The binder covers a mixed surface of a nuclear transport factor 2 family protein from Eubacteriales, where helix and strand residues supply nonpolar and aromatic side chains and the adjoining loops carry acidic ones. The binder is a nanobody (VHH) of 118 residues.

Target sequence: MDFRNTLELHLDSMKNKNLNKFISTVRLEDIILIMPNGTLIREKDKFLELHRSWFEDNDWSLNYEIINIEEASEMAYALININYNDCDEKGNIIKMNYFLNLIFRKYEGMWLLIYDQNTIYK

Starting binder sequence: EVQLVESGGGLVQPGGSLRLSCAASGFTFSAWTMSWVRQAPGKGLEWIGRIDVGGDTDYNPSLKSLVTISRDNSKNTLYLQMNSLRAEDTATYYCARGGFFGEDIKYWGQGTTVTVSS

The predicted pose of the binder on its target:
């Protein structure tokens, strides 16, 4: 699968809350996640449980727009704009915008995510 | 399903201390920022503070000297220690879990009531 298709599978699986497809695009042994609140996650088990809990939440939705892609032979990055909509259990509206910076590396012909950084903006 | 259940409220004398607990279930407690908020009768919500996954805390400056937030990840439990309680601290106290994007208040417990009266 080429890089563009892998990137879109990753982003679409997030939008559709499909954990199995999402994880299929991730190098769990090497993943680095920087959460929007600045928390650094390097542990595979924490990464998995965080996304499982998040994808089980039916209240949120997101739309994404790919801003930029740069692809080399063994590594690639993408910059994505995310518009995120959610609500709390009391019904209060939560809206956030953030940049998602993703770095993928090629492993035996497969592109796998190794770096996921989230930056909230206004 | 994310569930948060507060306990430990009750009647306490002015100057007293109280520790509230919040039992969490339905998610990996250790992976989430947790918060306490309160609502005095007839008033709006007041943010007390939060504790992140690394144990770092941030508090409402007006309450910082009176409260301590801690967590025990092995027991899936969040704590609020309150000292030198005053009548104005009478409120319903809520435990809250943040969302994936660092919002402090996404899921709420049902609350536990603290009454400070002689």

Every structure and binding effect described here is predicted by computation, not measured. Numbering is sequential along each chain and follows no antibody scheme.

At the start, the binder's CDR1 meets target N37, E49, L50 and S53, and CDR2 rests on target T39. In CDR3, F100 and F101 lie against target W54 and its neighbors, while K106 faces target aspartates. Each candidate carries one replacement in the template, meaning the best design so far, and is compared with it.

T33A has no appreciable predicted effect on binding to the target. In CDR1, T33 forms a hydrogen bond with target N37, whereas alanine has no hydroxyl and holds no lasting contact. Binder W32 gains a hydrogen bond to target E49, so the lost bond may be either offset or of little value. The template keeps T33.

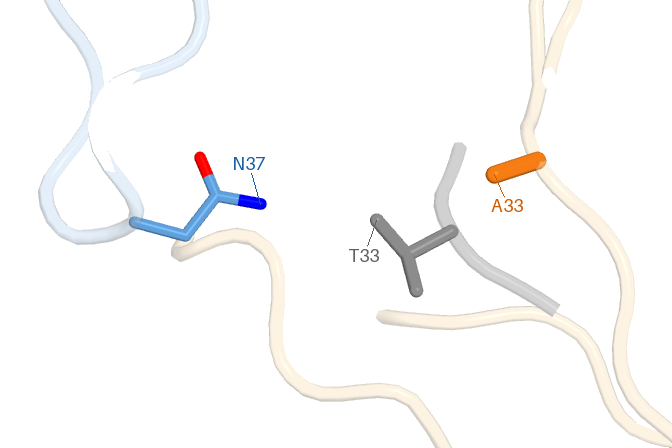
T33A beside target N37, with the old side chain in gray, the new one in orange and the target in blue. Here and below, any dashes link polar atoms that lie close in one sampled model; the description keeps to bonds found in a majority of the models.

K106Y is predicted to weaken binding to the target. The CDR3 lysine forms salt bridges with target D57, D59 and D86, along with hydrogen bonds to the backbone of target C87 and E89. The tyrosine variant cannot be placed reliably, so its contacts are unknown. Removing a positive charge from this acidic cluster is the likely cost, and K106 stays.

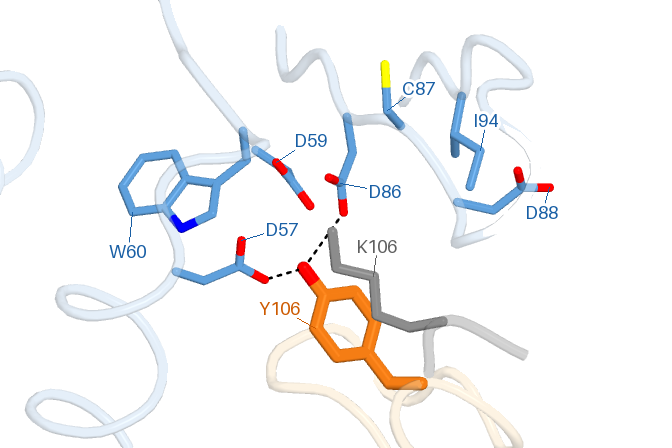
K106Y among target D57, D59, W60, D86, C87 and D88.

Relative to the template, F27Y is expected to bind about the same. Neither phenylalanine nor tyrosine makes a persistent target contact from this CDR1 position, which suggests that the added hydroxyl has no partner there. Binder W32 gains packing against target W54, and binder V53 against target I41, without a net benefit. The replacement is not carried forward.

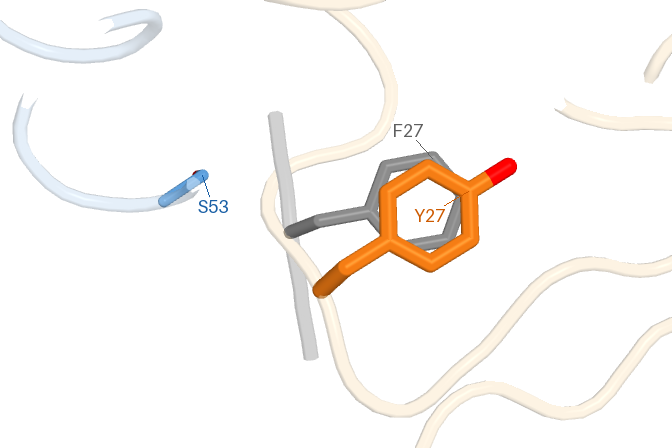
F27Y shown with target S53.

The model indicates that I105K weakens the interface with the target. In CDR3, I105 only grazes target D88 and I94, and the lysine variant yields no dependable geometry. A positive charge might seem suited to a site near an aspartate, but the contacts do not explain the result. The template retains I105.

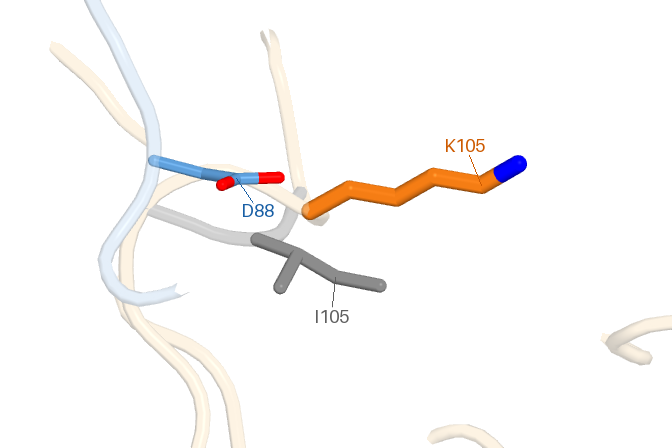
I105K shown with target D88.

G99I is predicted to make the nanobody a tighter binder than the template. Glycine offers no side chain at this CDR3 position and has no stable contact, while isoleucine packs against target Y84, D86, I94 and M96. Covering this largely nonpolar strand surface appears to outweigh the loss of the hydrogen bond from binder T28 to target E49 and of binder W108 packing against target K90. This candidate becomes the template.

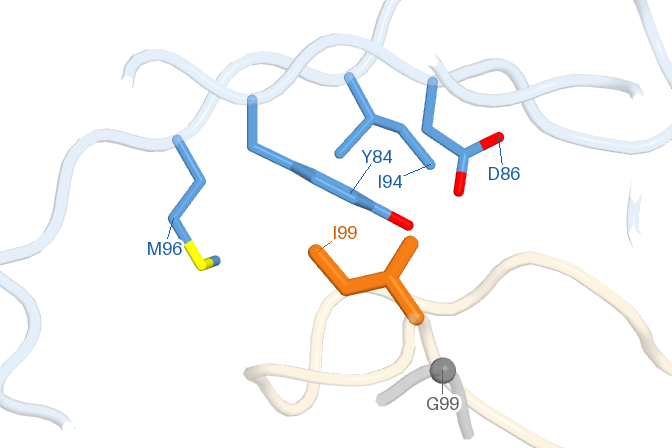
G99I with target Y84, D86, I94 and M96.

A31Y is a probable impairment to modelled binding. The CDR1 alanine rests against target E49, and tyrosine extends that contact to K46 and L50 on the same helix, while binder W108 regains target K90. The added contacts do not account for the decline, although a bulky ring may be hard to accommodate so close to the helix. A31 is kept.

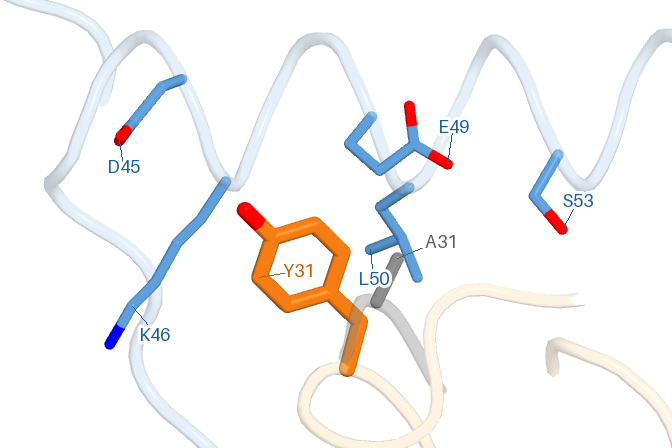
A31Y with target D45, K46, E49, L50 and S53.

A31H is computed to be unfavorable for binding to the target. Where alanine touches target E49, histidine packs against E49 and L50 and hydrogen bonds to the E49 backbone and to target S53. Elsewhere, binder K106 and W108 lose their backbone hydrogen bonds to target E89. Since both larger residues fare worse, position 31 seems to need a small side chain for the binder to seat well, and alanine remains.

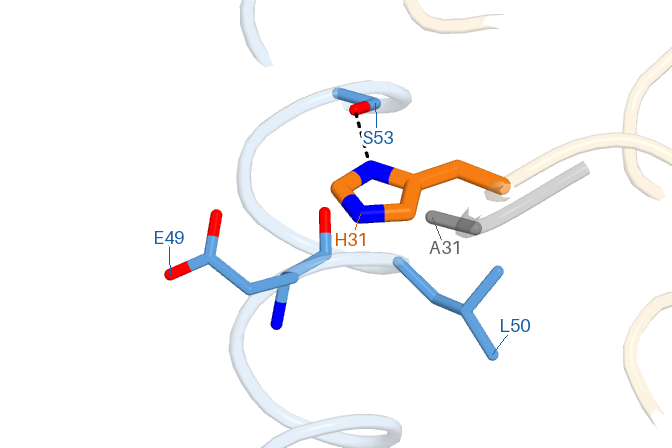
A31H with target E49, L50 and S53.

V53E weakens predicted binding to the target. The CDR2 valine lies against target I41. Glutamate keeps that contact and adds packing and a salt bridge with target K46, and binder T28 and W108 recover their earlier contacts. The cost of stripping water from a carboxylate beside a nonpolar residue may exceed what the salt bridge returns. The template is unchanged.

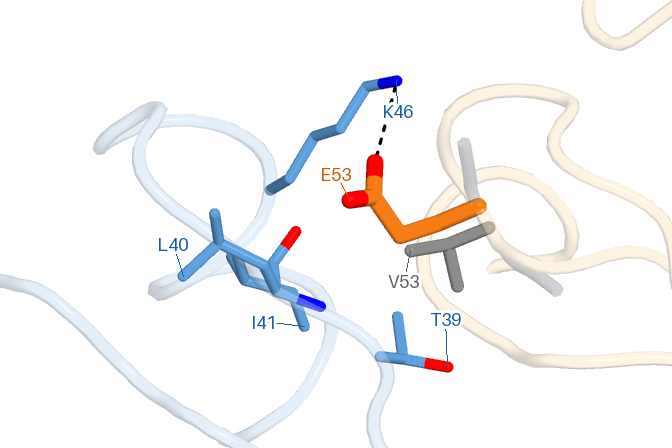
V53E with target T39, L40, I41 and K46.

Relative to the template, D56N is expected to bind better. Neither residue holds a consistent target contact from this CDR2 position at this stage, so the contacts offer no explanation. Asparagine keeps the size of aspartate without its charge, which may ease longer-range repulsion from an acidic target surface. D56N joins G99I in the template.

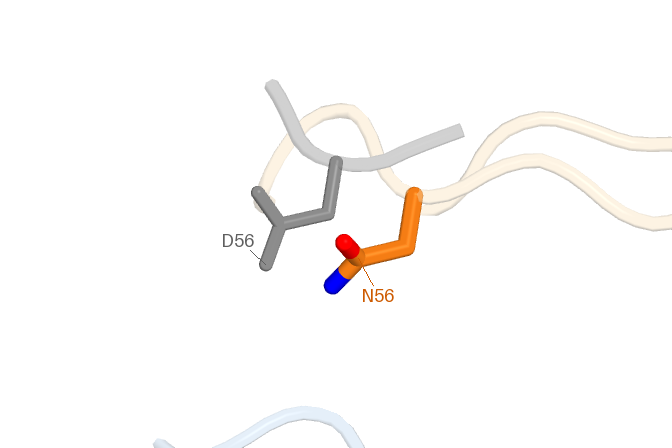
D56N, with no target residue near enough to be drawn.

The model indicates that I99R greatly weakens the interface with the target. Binder I99 covers target Y84, D86, I94 and M96, whereas no trustworthy arrangement emerges for the arginine variant. Arginine could in principle pair with target D86, but its long, charged side chain is probably a poor match for the otherwise nonpolar patch. I99 is retained.

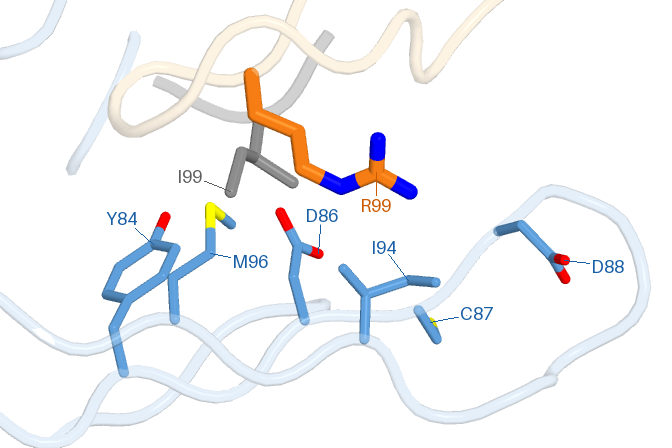
I99R with target Y84, D86, D88, I94 and M96.

G98L is predicted to make the nanobody a much tighter binder than the template. Neither glycine nor leucine steadily touches the target from this CDR3 position, but contacts shift elsewhere. Binder S30 gains a backbone hydrogen bond to target K46, binder V53 reaches target L50, and binder K106 moves its packing from target D86 to D88. Binder I99 and F101 lose contact with target Y84 and N118, respectively. The benefit is presumably indirect, with leucine restricting the loop's flexibility or supporting it from within. The template now carries D56N/G98L/G99I.

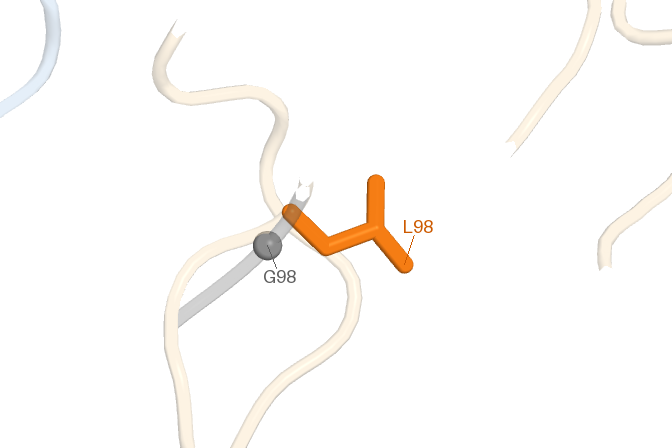
G98L, with no target residue near enough to be drawn.

K106V is a probable impairment to computed binding. Valine preserves the packing against target D88 and the backbone hydrogen bond with target E89, and binder I99 regains target Y84, but the salt bridges to target D57, D59 and D86 disappear. Together with K106Y, this points to positive charge as the main contribution of the position. The lysine stays.

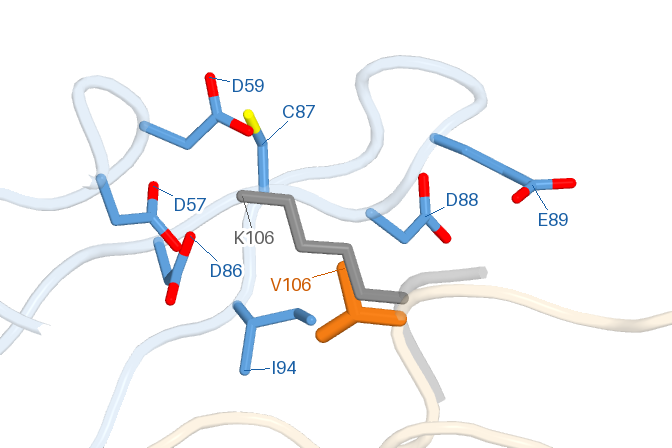
K106V with target D57, D59, D86, D88 and E89.

F100N is predicted to be strongly unfavorable for binding to the target. The CDR3 phenylalanine sits against target M35, L50 and W54, of which the smaller, polar asparagine reaches only W54. Among other shifts, binder S30 and W108 lose their backbone hydrogen bonds to target K46 and E89. The ring therefore appears to be a hydrophobic anchor that also steadies other parts of the interface, and F100 is kept.

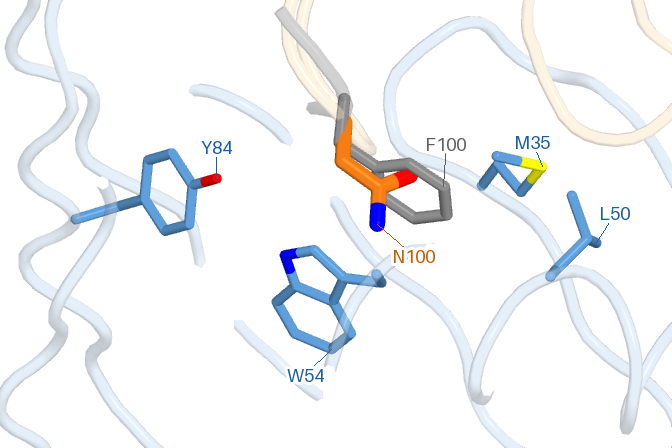
F100N with target M35, L50, W54 and Y84.

S30H weakens modelled binding to the target. In CDR1, serine makes a backbone hydrogen bond to target K46 and a hydrogen bond to target E49, while histidine merely brushes E49. Binder T28 also loses its packing against E49, as does binder K106 against target D88. A short hydroxyl side chain seems to fit this helix better than an imidazole ring, and the template keeps S30.

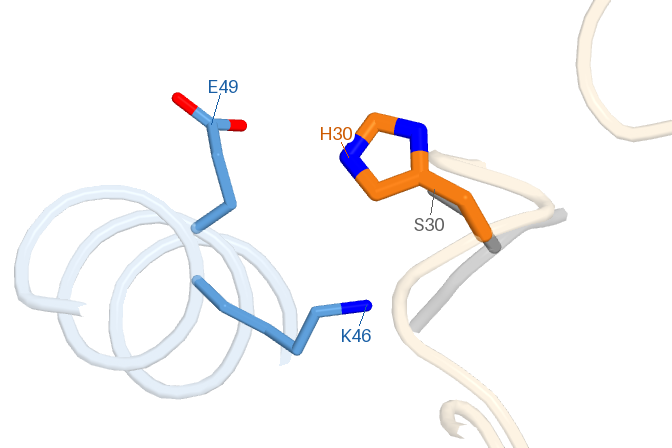
S30H with target K46 and E49.

Relative to the template, Y107K is expected to bind about equally well. Both side chains lie against target E89 from the end of CDR3, and lysine adds a salt bridge to it. Binder W108 also gains packing there, while binder K106 trades its contact with target D88 for a hydrogen bond to the backbone of target C87. The new ion pair may simply balance the loss of the aromatic ring. Y107 remains.

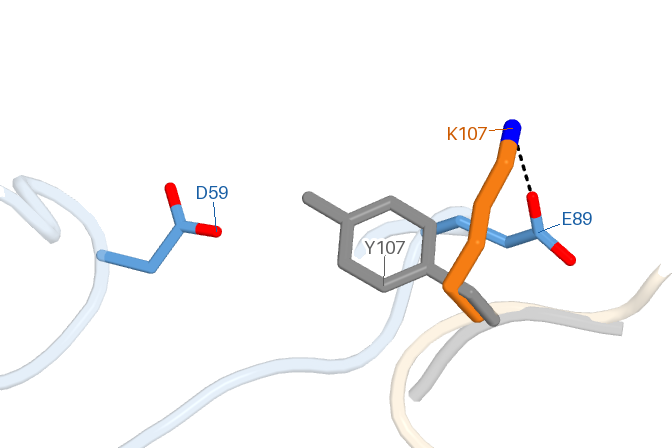
Y107K with target D59 and E89.

The model indicates that F101L strengthens the interface with the target. The CDR3 phenylalanine contacts target M35, P36, W54 and Y98, and leucine keeps all but W54 while adding target N118. Binder W32 now reaches target W54, binder A31 meets target E49, and binder D52 hydrogen bonds to target N37, although binder F100 and K106 lose packing against target M35 and D88. A smaller hydrophobic side chain may let CDR1 and CDR2 settle closer. The replacement is carried forward.

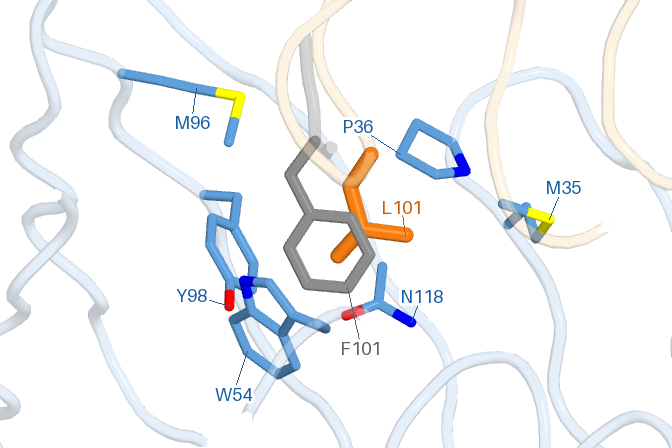
F101L with target M35, P36, W54, M96, Y98 and N118.

The best design in the series is D56N/G98L/G99I/F101L. It is predicted to bind far better than the starting design, and its interface is modelled with confidence.

Final binder sequence: EVQLVESGGGLVQPGGSLRLSCAASGFTFSAWTMSWVRQAPGKGLEWIGRIDVGGNTDYNPSLKSLVTISRDNSKNTLYLQMNSLRAEDTATYYCARLIFLGEDIKYWGQGTTVTVSS

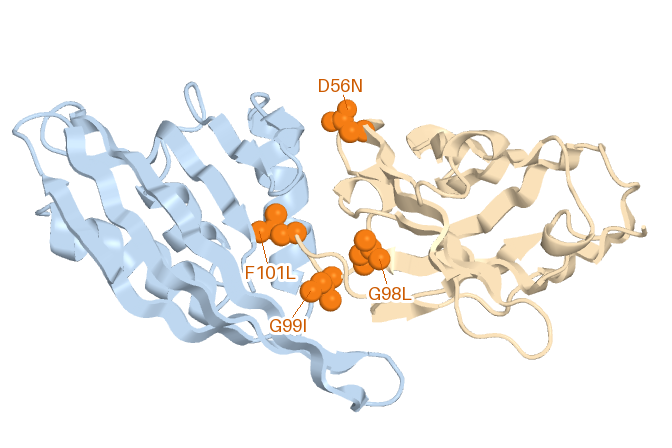
The final complex, with the target in pale blue, the binder in pale orange and the side chains of D56N/G98L/G99I/F101L as orange spheres.

Against this target, the predictions favor a CDR3 that combines a hydrophobic stretch with a well-placed positive charge. Binder I99 covers the target strand surface at Y84, I94 and M96, and binder F100 sets a large ring against target L50 and W54. At binder position 101, leucine is preferred to phenylalanine beside target M35, P36 and Y98. Leucine is also strongly preferred to glycine at binder position 98, apparently for its effect on the loop. Binder K106 supplies the charge for target D57, D59 and D86.

Around this core, the predictions favor small residues at binder positions 30 and 31 against the target helix, nonpolar valine at 53, and neutral asparagine at 56, which hydrogen bonds to target T39 in the final complex. Binder positions 27, 33 and 107 tolerate the replacements tried. The predictions argue against the charged residues tested at binder positions 53, 99 and 105, bulky rings at 30 and 31, a small polar residue at 100 and loss of the lysine at 106. Extra hydrogen bonds or salt bridges do not by themselves signal better predicted binding.